Researcher: The target is a bacterial uracil-DNA glycosylase-like domain-containing protein.

Target sequence: MDEKRRKFQALASEAAACIRCPAMCERTAVLSDLNGPIEARVMFIGEAPGRKGANRTRIPFSGDQSGRNFERFLTSIKLQRSDIFITSAALCNPRTATGANRRPTATEVRNCSDFLGRTIGLVDPSVIVTLGMVALEALKSLQYQKERSCGITRWWRGRFGALV

Starting minibinder: MRVDPSRYRLKNDEGVERFLRDVKEAVAEIDDDDDEDRDILKNALRVGGFSAHVFSKKKDLKNPKRRRWLLKARLIAAALILAAAQ

The predicted pose of the binder on its target:
């Protein structure tokens, strides 16, 4: 347990220092203990942090109507925040030239994919829920990047399937 | 029971709550052995949020109780995406 926590904290520190995406305004990854416990059984993967949301609060789905709706969702399937870890395909808030939120580019998602794969490997969830097509494609692409995401490659290899 | 997102005020807390309740009830009514009930679920996922996907261990996908829970999780996630888009 101490080793898993140390590896996660090192991963989060690497993400916070990452400069791989020049277009990201904040360059501060949303990846920390505030995403949820590393022992969580269920992981949610969104697209990217929002400017006024997780980018600002460092807490996914917190402090507004979206966060309140999320809590209701969890309760309806007998989950609490202590059961879940919430992350995103791109860890930094992507913005247009005018400062509005935008969708992360395929390159930005690819640049961030190592962090996603290592997070999945460390958390080792039994269920992953993707929210939107960017998150889905990010997760699917990890199957083909064995050298970069050893944990996810071993975890994914023949053990998991998509609900149809 | 069919769940049509256009019948709900998804920018409103009450509308989202009613939508989620109806999705939950529709999922609870599904008989996994009935092809028509499976089509109802597929339609609800298409209308409510086809871009929410669930991945789990293959043994759990074959377990009827766990599969039903996973289907509920998928529909609720789809409802969350749809509500956020409003």
């Amino acid at each position: 347990m101490d080793e898993k926590r140390r590896k996660f904290q090192a991963l989060a520190s690497e993400a916070a220092a990452c400069i791989r995406c020049p277009a990201m305004c904040e360059r501060t990854a949303v990846l920390s203990d505030l995403n949820g416990p590393i022992e969580a059984r269920v992981m949610f993967i969104g697209e990217a942090p929002g400017r006024k949301g997780a980018n600002r609060t460092r807490i996914p789905f917190s402090g507004d109507q979206s966060g309140r709706n999320f809590e209701r969702f969890l309760t309806s399937i007998k989950l609490q925040r202590s059961d879940i870890f919430i992350t995103s395909a791109a860890l930094c808030n992507p913005r247009t030239a005018t400062g509005a939120n935008r969708r992360p580019t395929a390159t930005e998602v690819r640049n961030c994919s190592d962090f996603l794969g290592r997070t999945i490997g460390l958390v080792d969830p039994s269920v992953i829920v993707t929210l939107g097509m960017v998150a889905l494609e990010a997760l699917k692409s990890l199957q083909y990047q064995k050298e970069r995401s050893c944990g996810i490659t071993r975890w994914w290899r023949g053990r998991f399937g998509a609900l149809v | 029971m069919r769940v049509d997102p256009s019948r709900y005020r998804l920018k409103n807390d009450e509308g989202v709550e009613r939508f989620l309740r109806d999705v939950k009830e529709a999922v609870a009514e599904i008989d996994d052995d009935d092809d028509e009930d499976r089509d109802i679920l597929k339609n609800a996922l298409r209308v409510g949020g086809f871009s929410a996907h669930v991945f789990s261990k293959k043994k759990d996908l074959k377990n009827p109780k766990r599969r039903r829970w996973l289907l509920k999780a998928r529909l609720i996630a789809a409802a969350l995406i749809l509500a956020a888009a409003q």

All structures and effects on binding here are computed, not measured.

What does E17R do to the binder?

Modeller: It is predicted to weaken binding sharply. Glu17, in the binder's first helix, rests against the target's Arg72 and forms a salt bridge with it. The mutant has no reliable predicted placement, probably because arginine turns that attraction into repulsion between positive charges. Glu17 stays.

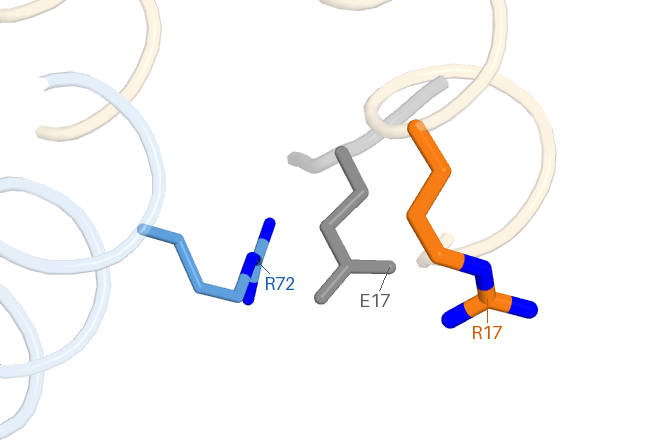
E17R is shown near Arg72, with the old side chain gray, the new one orange and target residues blue. In every panel, a dashed line is a polar contact in that particular model; a bond that most other predictions lack is treated as absent in the text.

Researcher: How about L20V, in the same helix?

Modeller: Predicted binding is essentially unchanged. The binder's Leu20 only grazes the target's Phe73, and the shorter valine makes no consistent contact. There seems to be little to lose here in this pose, and the parent sequence keeps leucine.

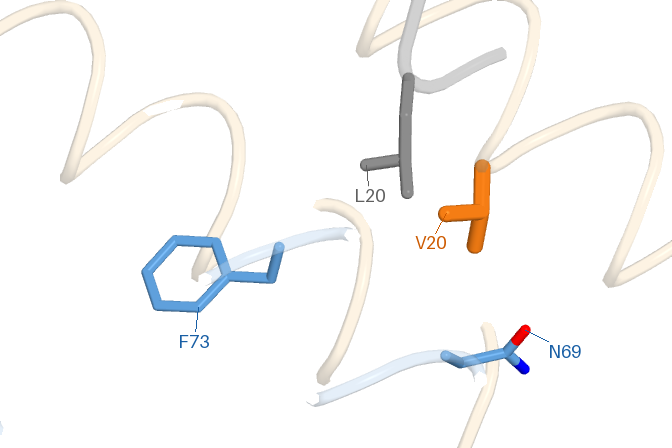
L20V is shown with the target's Asn69 and Phe73.

Researcher: What happens with F55W?

Modeller: That mutant underperforms in silico. Phe55 lies on the binder's second strand, where its backbone hydrogen-bonds to the backbone of the target's Ile128. Its ring sits against the target's Leu136, Leu139, Trp156 and Ala162. With tryptophan, the docking becomes uncertain. The larger double ring may be too wide for this hydrophobic site, and it is not kept.

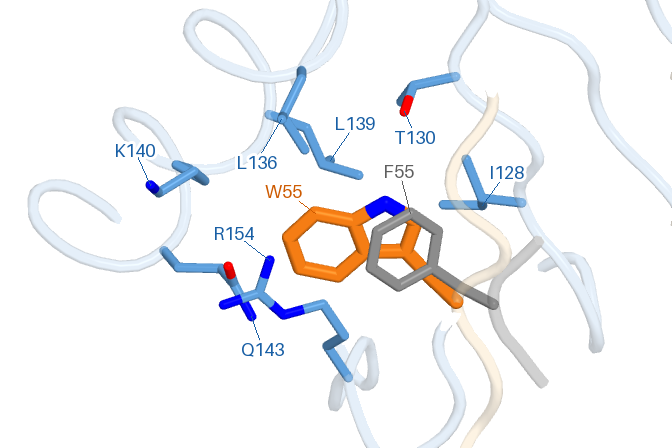
F55W is shown among target residues including Ile128, Leu136 and Leu139.

Researcher: And V54S, next door?

Modeller: Predicted binding is much weaker. The binder's Val54 lies against the target's Val129 and Leu163 and shares a backbone hydrogen bond with the latter. The serine mutant finds no convincing position. A small polar side chain likely covers these nonpolar neighbours poorly, so valine remains.

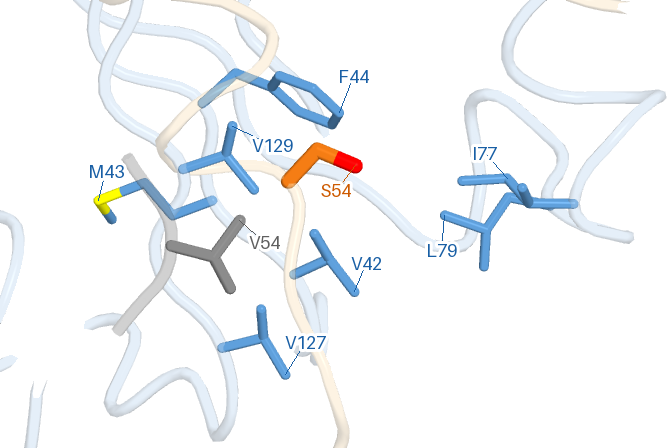
V54S, laid onto the parent's pose, is shown with target residues including Val127 and Val129.

Researcher: What does S56A do on that strand?

Modeller: It is predicted to strengthen binding. The binder's Ser56 makes a backbone hydrogen bond with the target's Gly161, and alanine preserves it, since that bond needs no hydroxyl. Elsewhere, the binder's Leu10 gains a hydrogen bond through its backbone to the target's Asn69, while binder residues Val16 and Ala79 settle against the target's Phe73. Removing the hydroxyl may let the binder seat more snugly, though the local contact does not explain the gain. This mutant becomes the parent sequence.

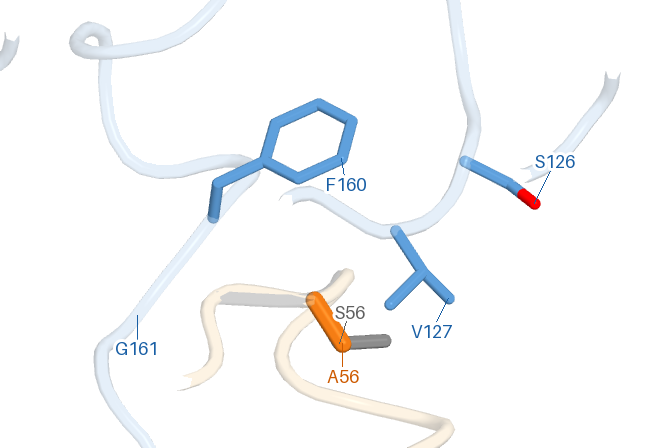
S56A is shown with the target's Ser126, Val127, Phe160 and Gly161.

Researcher: On that background, what about F55L?

Modeller: The mutation is predicted to destabilize the complex severely, leaving no dependable binding arrangement. Leucine is hydrophobic, but it lacks the broad, flat ring that binder Phe55 presents to the target's Leu136, Leu139 and Trp156. Taken with the tryptophan result, this suggests that the site selects for size and shape. Phe55 is retained.

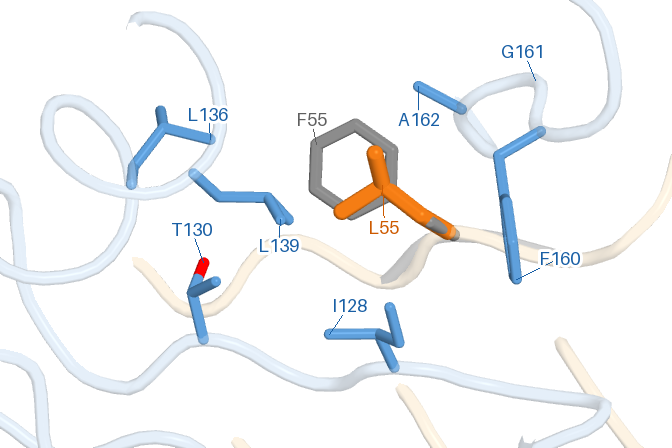
F55L is shown among target residues including Ile128, Leu136, Leu139 and Ala162.

Researcher: How does L80F fare, in the binder's third helix?

Modeller: It is predicted to diminish binding. The binder's Leu80 nestles against the target's Phe70 and Phe73. Phenylalanine keeps those partners and also touches Phe61, Asn69 and Leu131. However, the binder's Val16 and Leu20 lose the target's Phe73, its Leu10 loses the bond to Asn69, and its Lys57 comes close to the target's similarly charged Arg159. The ring may gain local contacts at the expense of the overall fit, so leucine stays.

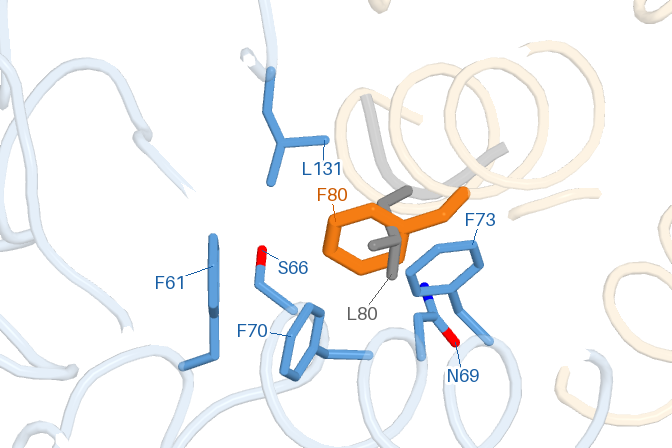
L80F is shown with target residues including Phe61, Phe70, Phe73 and Leu131.

Researcher: What if the strand carries V54H?

Modeller: It underperforms badly in silico. Binder Val54's packing with the target's Val129 and Leu163 gives way to an uncertain placement of the whole binder. Histidine is bulkier and more polar, and either property could be unwelcome between those aliphatic side chains. The parent sequence stands.

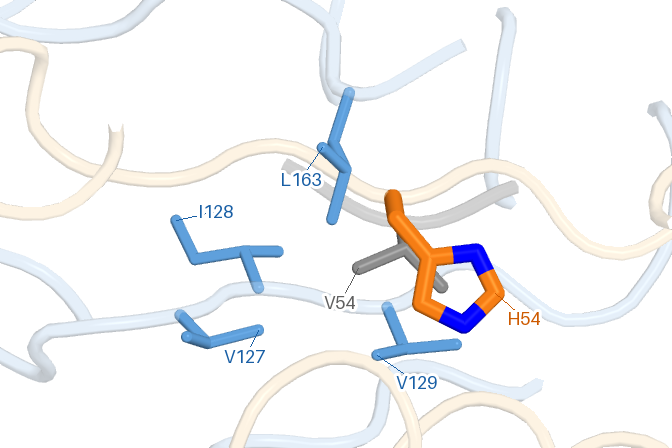
V54H is shown with the target's Val127, Ile128, Val129 and Leu163.

Researcher: And V54A, which is small and nonpolar?

Modeller: Predicted binding is far weaker here too, with no settled arrangement. Alanine adds neither bulk nor polarity, so those cannot be the whole story. Valine's branched side chain probably fills the space beside the target's Val129, and it also favors a strand conformation more than alanine, serine or histidine does. The binder keeps Val54.

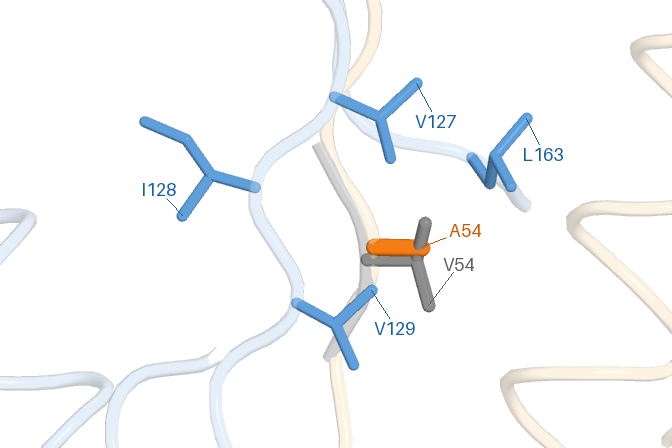
V54A is shown beside the target's Val127, Ile128, Val129 and Leu163.

Researcher: What is the effect of F55Y?

Modeller: It is predicted to leave binding about the same. The binder's Tyr55 retains the backbone bond to the target's Ile128 and the packing on Leu136, Leu139, Trp156 and Ala162, and it also touches Gly161. Unlike leucine or tryptophan, it preserves phenylalanine's ring shape, which appears to be what matters. The hydroxyl brings no clear benefit, so Phe55 carries forward.

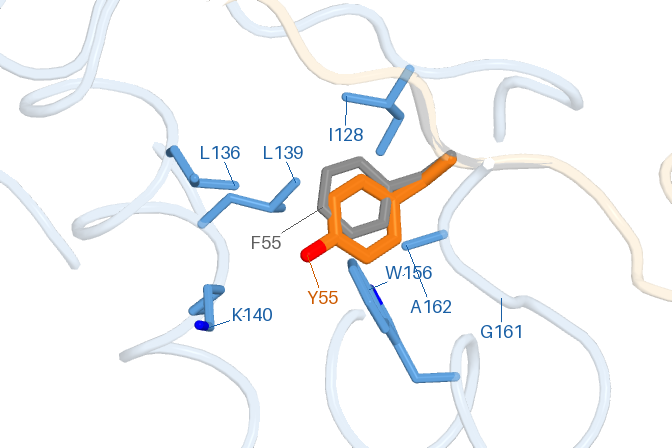
F55Y is shown with target residues including Ile128, Leu136, Leu139 and Trp156.

Researcher: What about the charge reversal R68E, in the third helix?

Modeller: It is predicted to boost binding greatly. Neither arginine nor glutamate at this binder position makes a steady contact with the target, but the pose shifts. The binder's Phe19 now meets the target's Phe73, its Phe55 packs against Ile128, and its Lys57 forms a salt bridge with Asp124. In exchange, binder Val54 loses both its packing and its backbone bond with the target's Leu163, and binder Leu10 loses its bond to Asn69.

The effect looks indirect. Less positive charge may suit this arginine-rich target, or glutamate may change how the binder's helix sits, but the contacts cannot tell us which. The parent sequence now carries S56A+R68E.

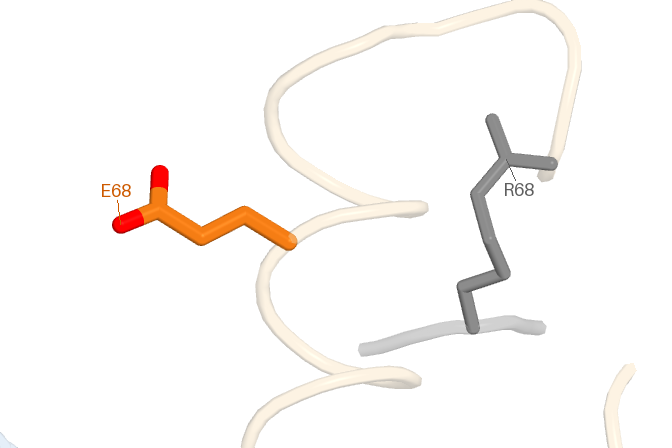
R68E is shown with the old binder laid onto the new pose and no target residue near enough to draw.

Researcher: How does I76Q compare with that parent?

Modeller: Its predicted binding is much weaker. Ile76, on the binder's third helix, sits in a hydrophobic cluster formed by the target's Phe44, Phe70, Phe73, Leu74 and Ile77. The glutamine mutant cannot be placed with confidence. Burying an amide there would likely cost its hydrogen bonds to water with little in return. Isoleucine stays.

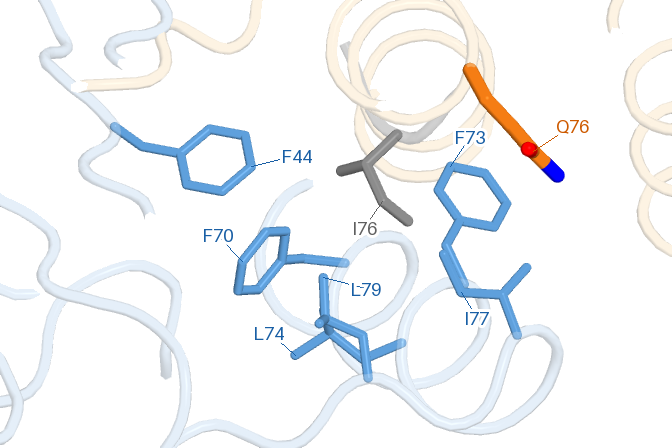
I76Q, laid onto the parent's pose, is shown with target residues including Phe44, Phe70, Phe73 and Ile77.

Researcher: And L80I, one turn along?

Modeller: It is predicted to destabilize the complex markedly. In this parent, binder Leu80 contacts the target's Phe70, Phe73 and Leu131, whereas the mutant has no trustworthy docking. Isoleucine is the same size but branches closer to the backbone, which may spoil the packing or strain the helix. Since phenylalanine also does worse, leucine's particular shape seems important, and it is kept.

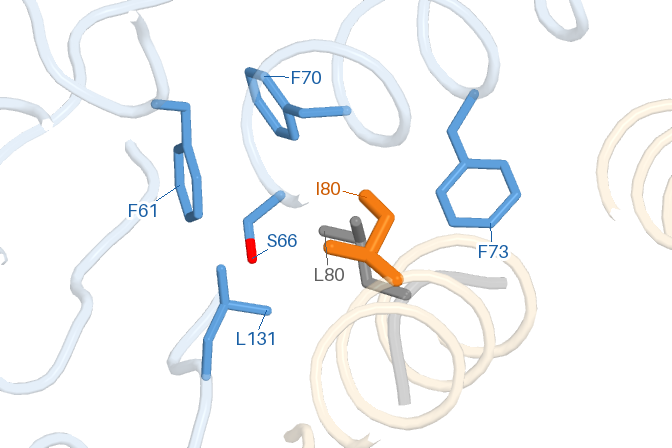
L80I is shown with target residues including Phe70, Phe73 and Leu131.

Researcher: What does D37W do?

Modeller: The mutant underperforms by a wide margin in silico. Asp37, in a binder loop, only brushes the target's Arg159 and Ala162, and with tryptophan the binder's position is unresolved. Such light contacts do not explain so large a loss. The loop may depend on aspartate's small size or negative charge, and the parent keeps it.

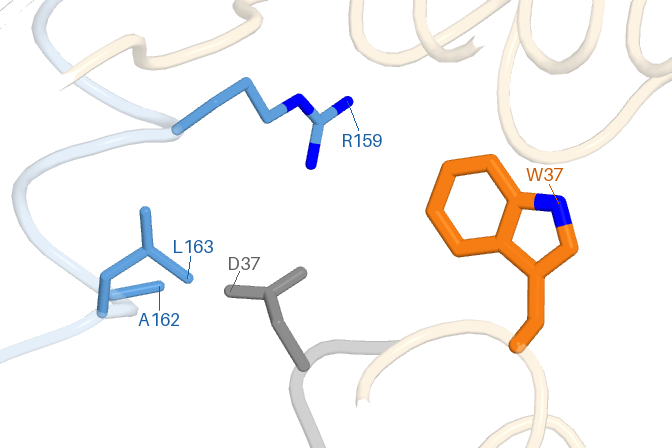
D37W, laid onto the parent's pose, is shown with the target's Arg159, Ala162 and Leu163.

Researcher: How about S51V, on the second strand?

Modeller: It is predicted to weaken binding substantially. The binder's Ser51 forms a backbone hydrogen bond with the target's Gly132, which valine hardly reaches. The binder's third helix gains some packing, including Ala73 on the target's Val42. But binder Val16 loses the target's Arg72, Phe19 loses Phe73, and Lys72 loses its hydrogen bond to the backbone of Ile77. A branched side chain may keep this end of the strand from approaching closely. Serine remains.

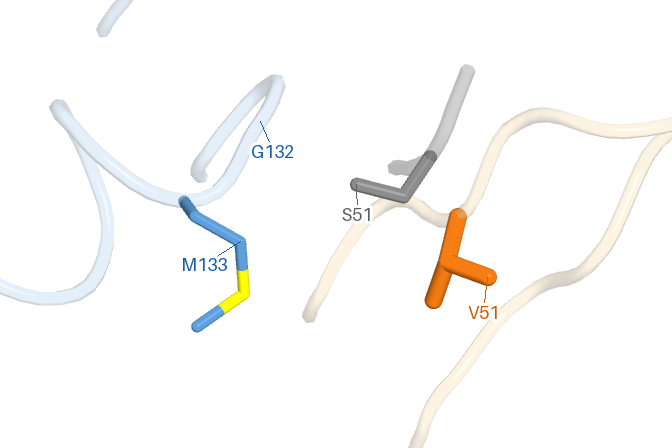
S51V is shown with the target's Gly132 and Met133.

Researcher: And A79M?

Modeller: Predicted binding is far weaker. Methionine touches the target's Phe73 just as the binder's Ala79 does, but the pose moves. Binder Leu75 picks up the target's Ile77, while binder Val16 loses Phe73 and binder Lys72 loses its hydrogen bonds to the backbones of the target's Ile77 and Lys78. The longer side chain probably acts as a wedge, so alanine stays.

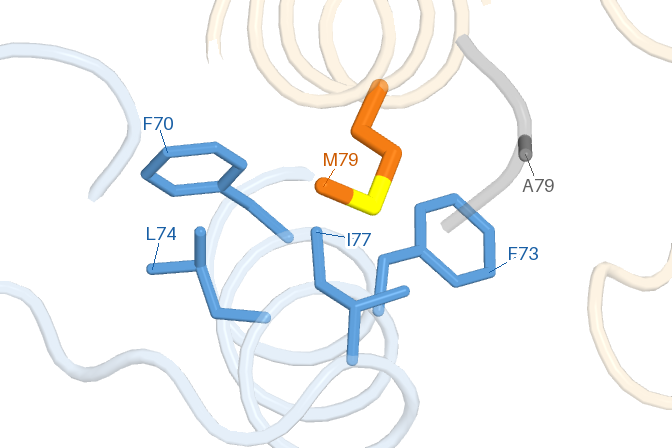
A79M, with the old binder laid onto the new pose, is shown with the target's Phe70, Phe73, Leu74 and Ile77.

Researcher: Which design comes out best overall?

Modeller: The one with S56A+R68E. Its predicted binding is much stronger than the starting design's, and its interface is modelled with confidence.

Final sequence: MRVDPSRYRLKNDEGVERFLRDVKEAVAEIDDDDDEDRDILKNALRVGGFSAHVFAKKKDLKNPKRREWLLKARLIAAALILAAAQ

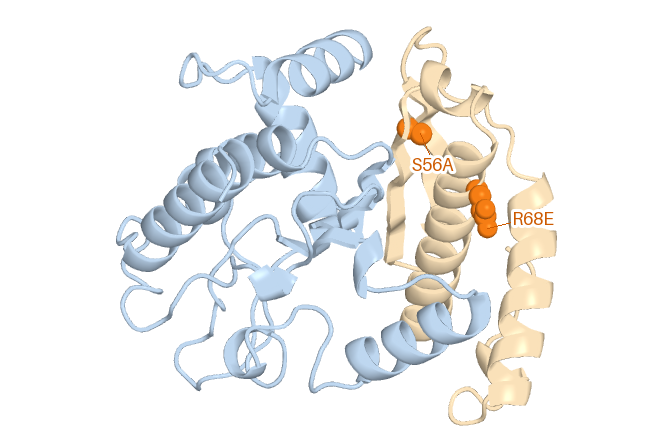
The final complex is shown with the target pale blue, the binder pale orange and the side chains that differ from the start as orange spheres.

Researcher: So what does this target want from a binder?

Modeller: The predictions favor a strand that pairs with the target's backbone, with binder residues Ser51, His53 and Phe55 bonding to Gly132, Thr130 and Ile128 respectively. Along it, they favor serine over valine at 51, valine at 54, phenylalanine or tyrosine at 55, and alanine over serine at 56.

They also favor closely fitted hydrophobic side chains around the target's Phe70 and Phe73. The binder's Ile76, small Ala79 and Leu80 supply these, with Val16, Phe19 and Leu20 helping to cover Phe73. At the edges, binder Asp39 and Lys57 pair with the target's Arg159 and Asp124, although those pairs are not tested individually. Glutamate is preferred to arginine at binder positions 17 and 68, even though 68 makes no steady contact.

The changes to avoid are polar side chains at binder positions 54 and 76, extra bulk at 37, 79 and 80, and hydrophobic swaps that alter the shape at 54, 55 or 80. In these predictions, being nonpolar is not enough: a side chain has to fit without displacing the rest of the interface.